Mutating a minibinder against a Rhodospirillales cyclase

The starting design was a 76-residue minibinder that met its target, a cyclase from Rhodospirillales, with one strand and one helix. All structures and outcomes described here are model predictions, and none has been checked by experiment.

Target sequence: MWTGDEADRPPLDIDARWIRVTEVRSPFVLFEFTIGDPDLTVELIMPYPAFEEFRRVQHAIVDISPEAAAPLRALAARTPAAVAM

Starting design: MRVRIRIELDEDGKSYTITITDLETGKTVRIEADGPPSELPPEELAELILDALKELGVPDPEEIADVIKKVLKAIR

The predicted pose of the binder on its target:
Amino acid sequence: MWTGDEADRPPLDIDARWIRVTEVRSPFVLFEFTIGDPDLTVELIMPYPAFEEFRRVQHAIVDISPEAAAPLRALAARTPAAVAM
Amino acid sequence: MRVRIRIELDEDGKSYTITITDLETGKTVRIEADGPPSELPPEELAELILDALKELGVPDPEEIADVIKKVLKAIR
């Protein structure tokens, strides 16, 4: 009896950029950054102005953990806009 | 294999600490870059990271180093 294999895995998007904000330790934002492969995640810790510039330049999809949402909003309100480009 | 890569900027954004941990063994390599990003280009930091990954014995260390290099360029 012959049966075909099933292809049930979609290809990874090797160009997708993801940010997941995990914590805020004022004035720092702690987040995970992923390019393409979800198994290759880099943890980043940077001050809010640097985080905002990084997010913008990468055009990343941003996911904010529930624990970080209110602290991130508060930090953003206290921080001047990112330094100009 | 699991590798934790952490890149921490100082409050002024001019210094980096890069920590690479092999989560299976707990072996850790730490790289500190003092001064502005222009004094140690991301390509040179990526080479140091590649050497550390090879010393740790991580499979496919070039792929991991490439990701870190992209991140380092983005921080500048």
């Amino acid at each position: 009896m012959w049966t075909g294999d099933e292809a049930d895995r979609p290809p990874l998007d090797i160009d997708a950029r993801w940010i997941r904000v995990t914590e805020v330790r004022s004035p720092f934002v702690l987040f995970e950054f992923t390019i393409g492969d979800p198994d290759l995640t880099v943890e980043l810790i940077m001050p809010y102005p640097a985080f905002e510039e990084f997010r913008r330049v990468q055009h990343a999809i941003v996911d904010i953990s529930p624990e970080a949402a209110a602290p991130l909003r508060a930090l953003a309100a206290r921080t001047p806009a990112a330094v100009a480009m | 294999m699991r590798v934790r890569i952490r890149i921490e900027l100082d409050e002024d954004g001019k210094s980096y600490t890069i920590t690479i941990t092999d989560l299976e063994t707990g072996k850790t390599v730490r790289i500190e870059a003092d001064g502005p990003p222009s004094e140690l280009p991301p390509e040179e930091l990526a080479e140091l990271i590649l050497d550390a990954l090879k010393e740790l014995g991580v499979p496919d260390p070039e792929e991991i180093a490439d990701v870190i290099k992209k991140v380092l360029k983005a921080i500048r």

The binder's first strand paired with a target strand, with I5, I7 and L9 making backbone hydrogen bonds to target E43 and I45. Their side chains rested on target V42, L44 and M46, while binder R4 and R6 formed salt bridges with target E43. The binder's second helix, from E63 to I75, lay along a mostly hydrophobic surface that included target F33, I35, L40 and F54. Each mutant was made from, and compared with, the best design so far, called the incumbent.

The first mutant combined E8→Y and L9→M in the strand, and its predicted affinity was far lower. Y8 still lay against target I45, and M9 kept its backbone bond while reaching beyond target M46 to P47. Binder R6, however, lost contact with target I45. The bulky tyrosine may have displaced it, though neither mutation was tested alone.

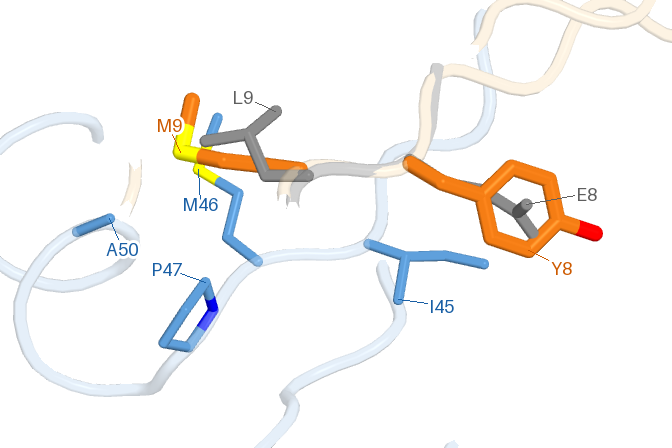
L9→M and E8→Y near target I45, M46 and P47, with old side chains gray, new ones orange and target residues blue. These views use one predicted model apiece and draw its polar contacts as dashes; some don't hold up in repeat predictions, and the text doesn't count them.

Next came L9→I, K54→R, V67→H and I75→L. Predicted binding was improved, and this mutant became the incumbent. In the second helix, H67 added a hydrogen bond to the backbone of target L40, which valine's side chain cannot make, and L75 shifted from target M46 to L44 and F54. I9 kept the same partners, and its branched side chain generally suits a strand. R54, in the first helix, had no steady target contact. Binder E63 and V71 lost contact with target L40 and L44, respectively. The gain belonged to the four mutations together.

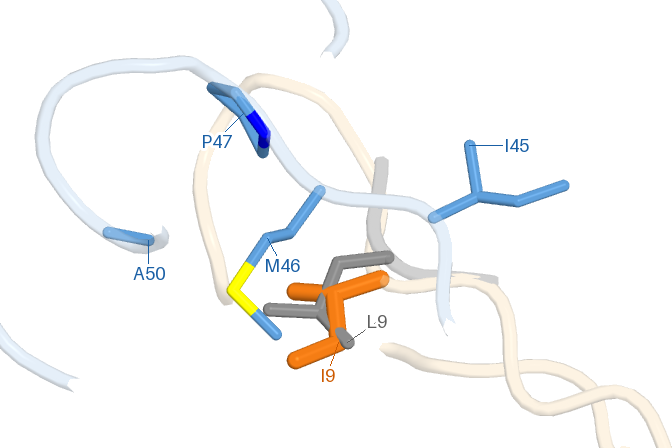
L9→I beside target I45, M46, P47 and A50.

With I5→Y, I9→L, K70→F and L75→I, predicted affinity decreased. Y5 and L9 preserved the strand pairing, and F70 sat more firmly on target I35 than lysine had. I75 traded target L44 for M46, binder V71 regained target L44, and binder A74 lost a backbone hydrogen bond to target Q58. Two of these mutations undid earlier ones, so the incumbent's I9 or L75 may have mattered.

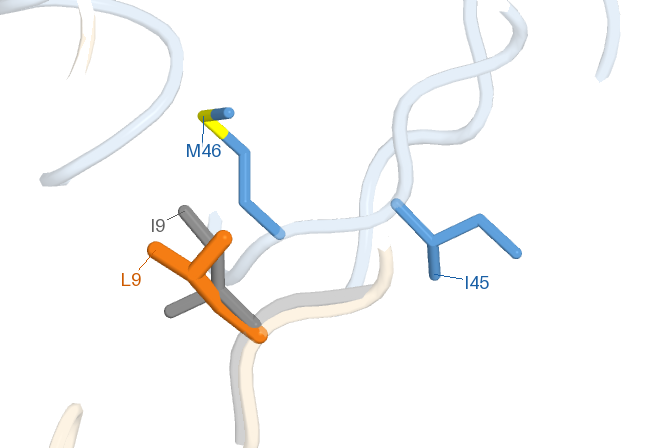
I9→L next to target I45 and M46.

The set I5→V, H67→F, V71→S and L75→H had a strongly negative predicted effect. No reliable bound arrangement emerged. Binder V71 had covered target F33 and V42, and L75 had covered target L44 and F54, so polar replacements plausibly suited this oily surface poorly. Phenylalanine also could not supply the hydrogen bond made by H67.

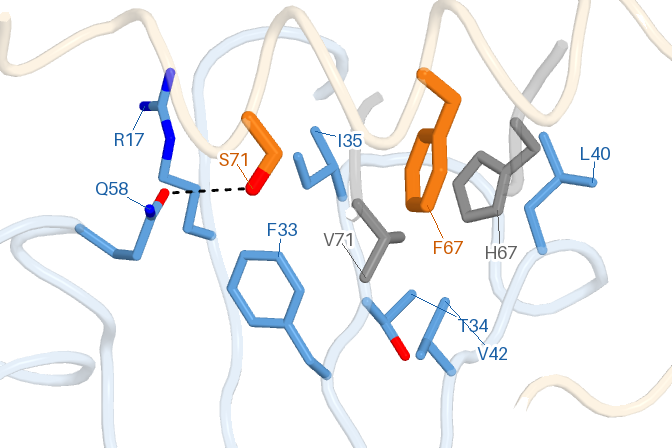
H67→F and V71→S among target F33, I35, L40 and V42.

E11→N, in the loop after the strand, together with K70→R left predicted binding essentially unchanged. N11 kept target F28 but let go of P27. R70 gained a salt bridge with target D15, a hydrogen bond to the backbone of target I14 and firmer contact with I35, but came close to the positive target R17. Repulsion or the cost of shedding water may have offset the new bonds. Neither mutation was kept.

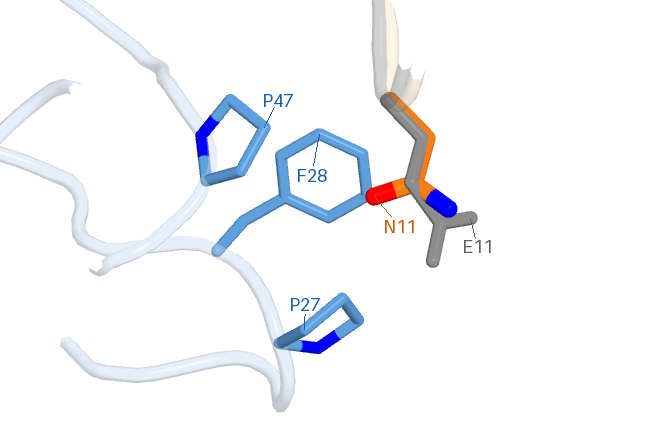
E11→N near target P27, F28 and P47.

A mutant carrying M1→E, I7→E, E11→D and L75→F had much lower predicted affinity. The model could not place it with confidence. I7 had sat in the middle of the paired strand, against target V42 and L44, where glutamate would bury a charge among hydrocarbon side chains. That was a likely cause, although F75 could also have crowded the helix end.

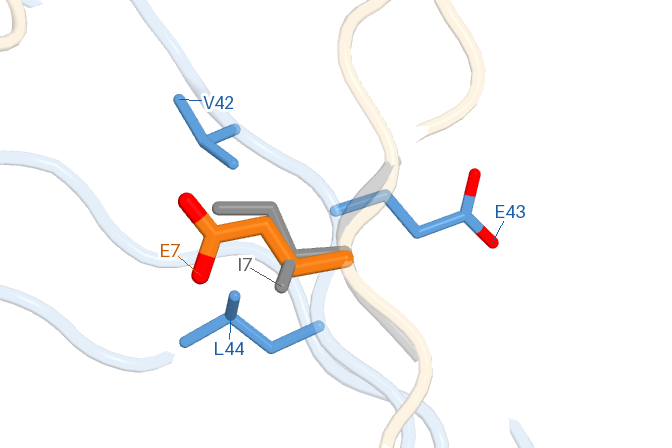
I7→E, overlaid on the incumbent's pose, with target V42, E43 and L44.

Predicted binding was greatly reduced by R6→Y, E8→G, H67→Y and A74→E. The position of this mutant on the target was also uncertain. It gave up the R6 salt bridge to target E43, put a flexible glycine in the strand and introduced a charge where A74 had touched target F33 and F54. Any of these could have hurt.

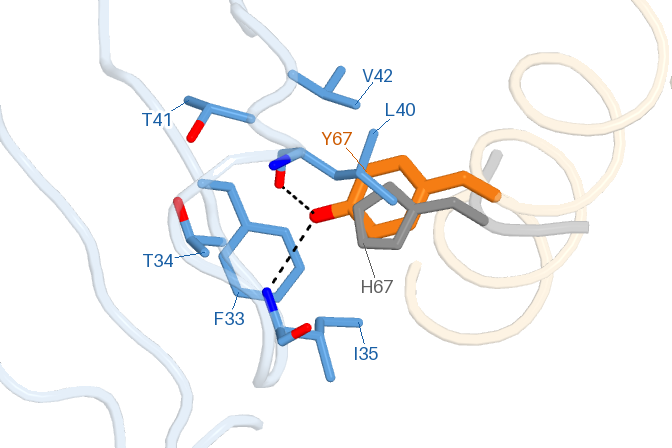
H67→Y beside target F33, I35, L40 and V42.

For I5→V with A74→I, the predicted effect was negative. V5 kept its strand contacts. I74 touched target F33, I35, F54 and Q58, and binder K70 settled against target I35, but the backbone hydrogen bond to target Q58 disappeared. The wider contact may have come with strain, since isoleucine is bulkier than alanine and less comfortable in a helix.

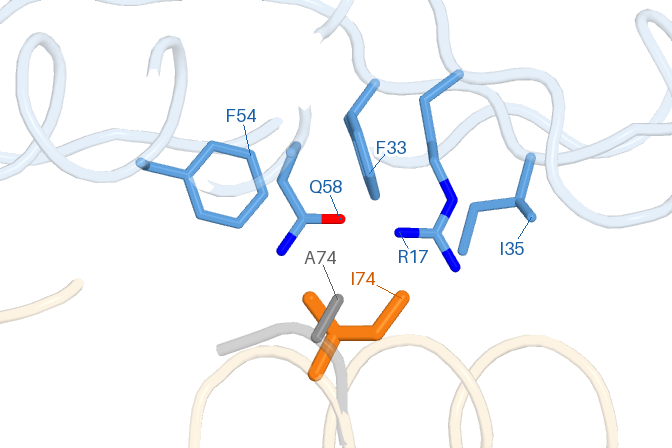
A74→I among target F33, I35, F54 and Q58.

The mutations D10→S, E44→K, L48→R and H67→V produced no clear change in predicted affinity, and the incumbent stayed. Binder positions 44 and 48, in the first helix, made no steady target contact, and S10 only grazed target F28 and P47, as aspartate had. V67 still leaned on target L40 without the hydrogen bond. That bond therefore appeared dispensable, unless the other mutations compensated.

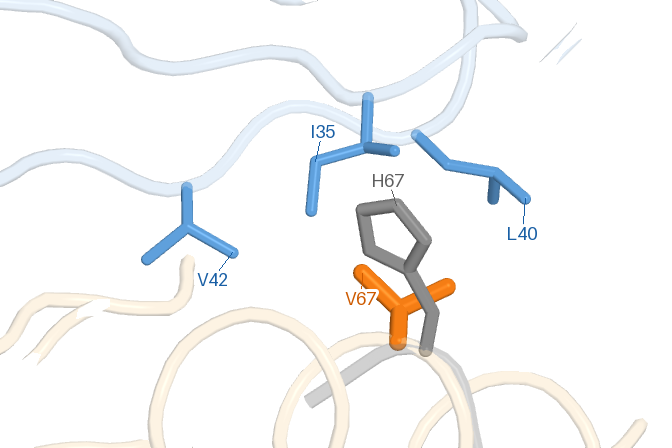
H67→V near target I35, L40 and V42.

When I5→V was paired with I7→S, predicted affinity decreased sharply. No dependable model of the complex resulted. An earlier mutant with V5 had kept its strand pairing, which pointed toward S7, a residue too small and polar to cover target V42 and L44 as isoleucine did.

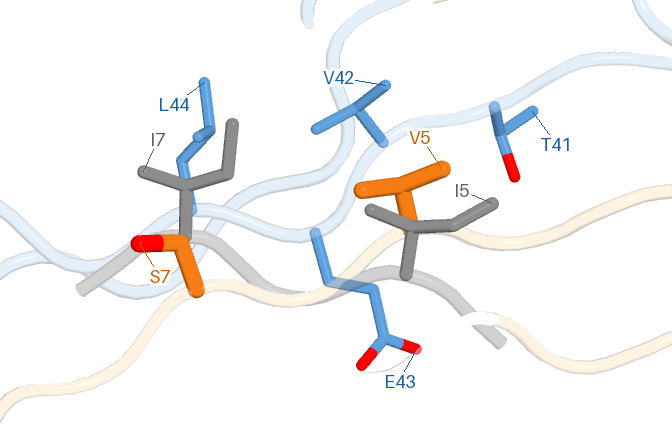
I5→V and I7→S along target T41, V42, E43 and L44.

R6→H and I7→M gave far lower predicted affinity. Again the binder's placement was unresolved. Histidine is shorter than arginine and mostly neutral, making it a poor substitute in the salt bridge with target E43. Methionine is hydrophobic but lacks isoleucine's branching, so both charge and shape may have contributed.

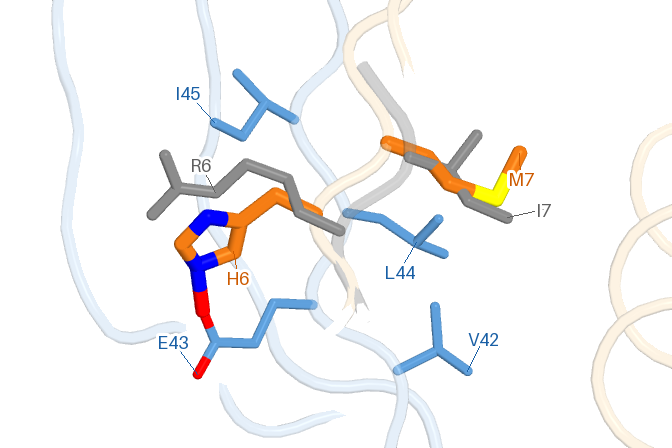
I7→M and R6→H opposite target V42, E43, L44 and I45.

The predicted effect of I7→S with E11→P was strongly negative. As before with serine at position 7, the model found no convincing fit. Proline could have distorted the loop beside target P27 and F28, but the shared loss of I7 was the simpler explanation.

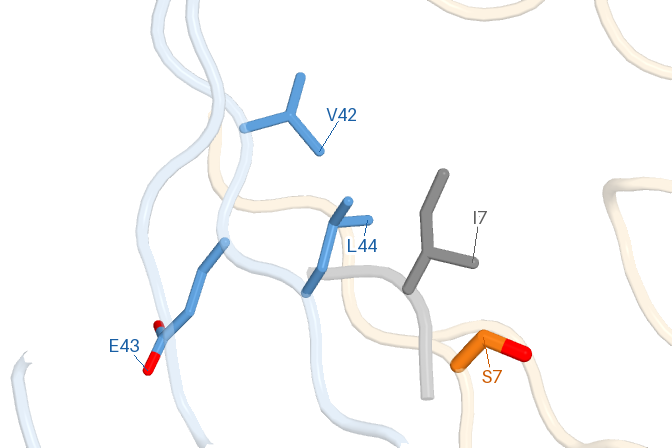
I7→S, superimposed on the incumbent's pose, beside target V42, E43 and L44.

With M1→S and E11→L, predicted affinity increased, making this the new incumbent. S1 merely brushed target D39, as methionine had. L11 lay against target F28 and P47, whereas glutamate had touched P27 and F28. Leucine suits those nonpolar rings and may have supplied the gain, though it was not tested separately.

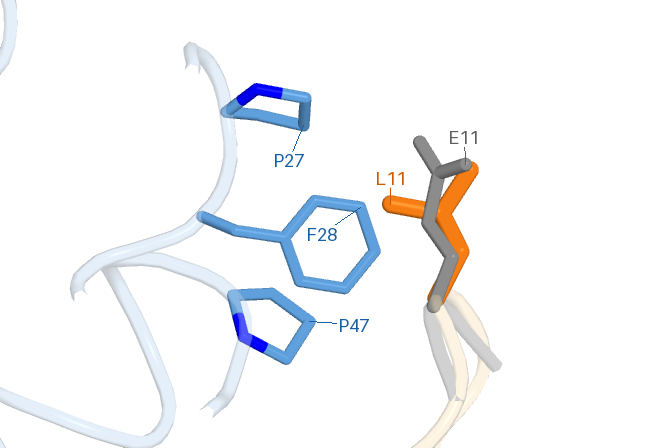
E11→L beside target P27, F28 and P47.

I7→T and I18→V greatly reduced predicted binding. The complex could not be modelled confidently. Binder I18, in the second strand, had no steady target contact, although shortening it could have affected the fold. Threonine retains branching but is smaller and more polar than isoleucine, suggesting that branching alone was insufficient against target V42 and L44.

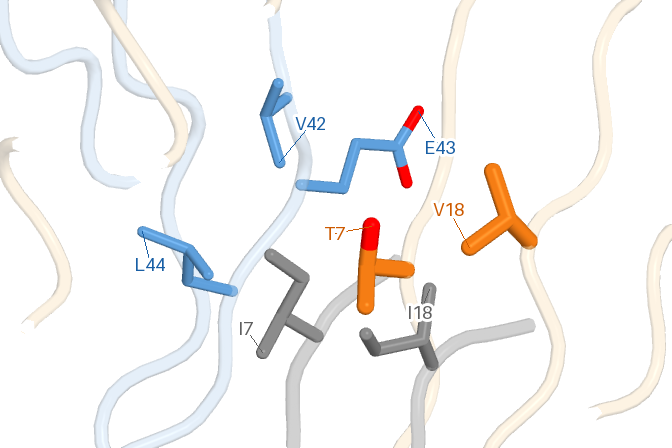
I7→T and I18→V, shown with target V42, E43 and L44.

After E8→A and L11→K, predicted binding was about the same, and neither mutation was adopted. Alanine still touched target I45, so the charge of E8 seemed unnecessary. K11 only skimmed target P27, F28 and P47. The loss of leucine's closer contact carried no evident cost in this pair, which cautioned against crediting L11 too heavily.

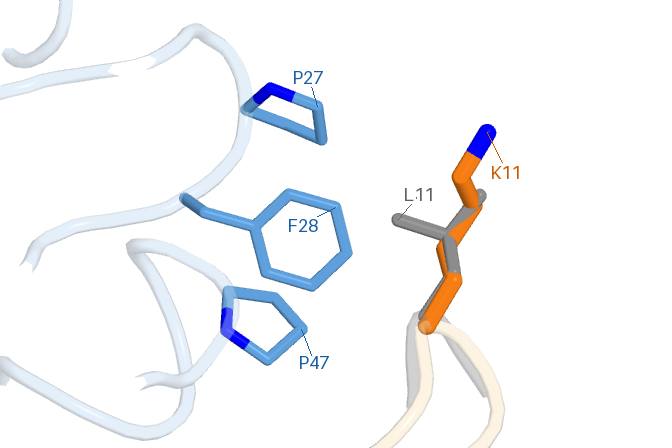
L11→K near target P27, F28 and P47.

D10→S with I68→M had a positive predicted effect and replaced the incumbent. S10 remained at the fringe of target F28 and P47. In the second helix, I68 had made no steady target contact, but the longer M68 reached target V42, while binder I7 lost its contact with that residue. Since S10 had already appeared in a neutral mutant, methionine was the likelier contributor.

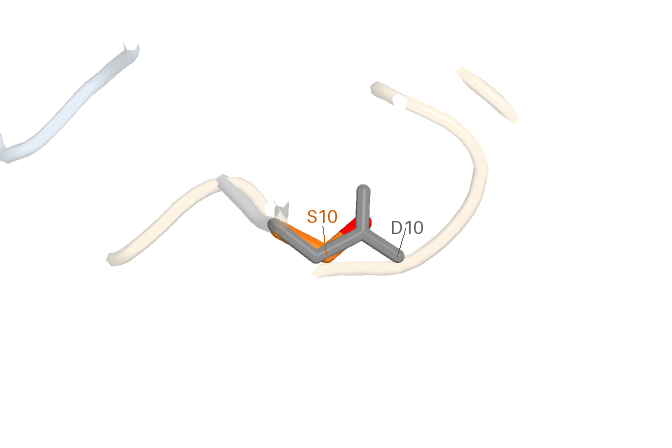
D10→S, with no target residue close enough to be drawn.

Predicted affinity was much lower for I5→V, R6→F, E8→Q and L11→E. The strand stayed paired, but V5 lost side-chain contact with target V42, which binder I7 touched again. F6 rested on target E43 and I45 without a salt bridge, Q8 stayed on target I45, and E11 returned to target P27 and F28. The missing charge pair was a plausible cost, consistent with the other R6 replacements.

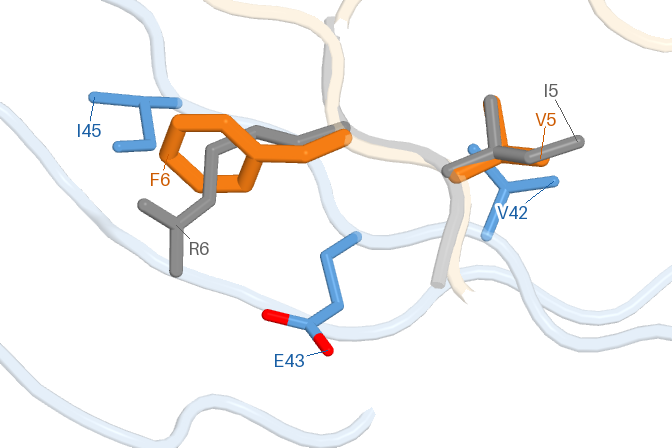
R6→F and I5→V against target V42, E43 and I45.

Combining I5→Y and A74→W caused a large decrease in predicted affinity. No trustworthy bound structure was obtained. Y5 had previously been compatible with strand pairing, so tryptophan was the stronger suspect, probably too large for the space alanine occupied beside target F33 and Q58.

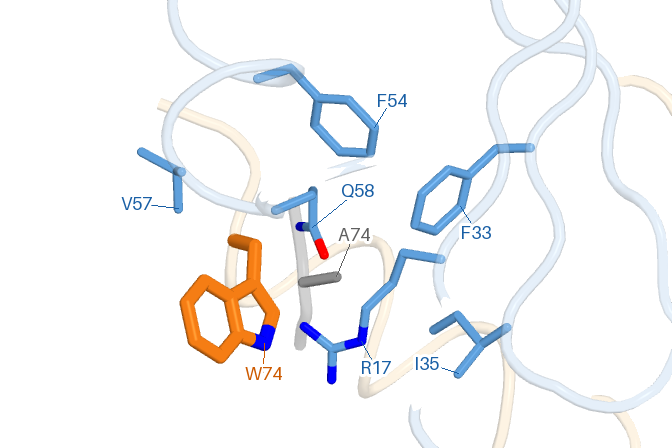
A74→W among target F33, I35, F54, V57 and Q58.

The best design overall was thus the one produced by D10→S and I68→M. It also carried M1→S, L9→I, E11→L, K54→R, V67→H and I75→L. Its modelled interface was confident, and its predicted affinity was far higher than that of the starting design.

Final design: SRVRIRIEISLDGKSYTITITDLETGKTVRIEADGPPSELPPEELAELILDALRELGVPDPEEIADHMKKVLKALR

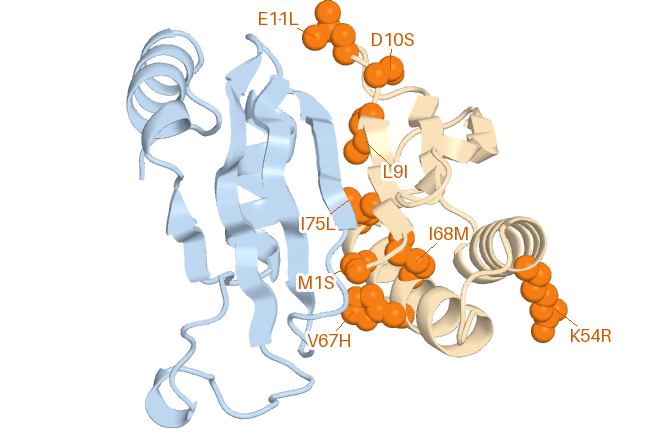
The final complex, with the target pale blue, the binder pale orange and side chains that differ from the start as orange spheres.

For this target, the predictions favored a binder strand paired with target E43 and I45, carrying isoleucines at positions 5, 7 and 9 against target V42, L44 and M46, and arginines at 4 and 6 beside target E43. Every mutant that replaced I5, R6 or I7 fared worse, always alongside other mutations, and none lacking I7 could be placed confidently. Binder positions 8 and 11 were more tolerant, with leucine at 11 a modest preference.

On the helix, the predictions favored histidine or valine at 67 against target L40, methionine at 68 and valine at 71 against target V42, a small alanine at 74 beside target F33, and leucine at 75 against target L44 and F54. They argued against polar residues at 7, 71 and 75, tyrosine or phenylalanine at 67, bulk or charge at 74, and loss of the positive charge at 6.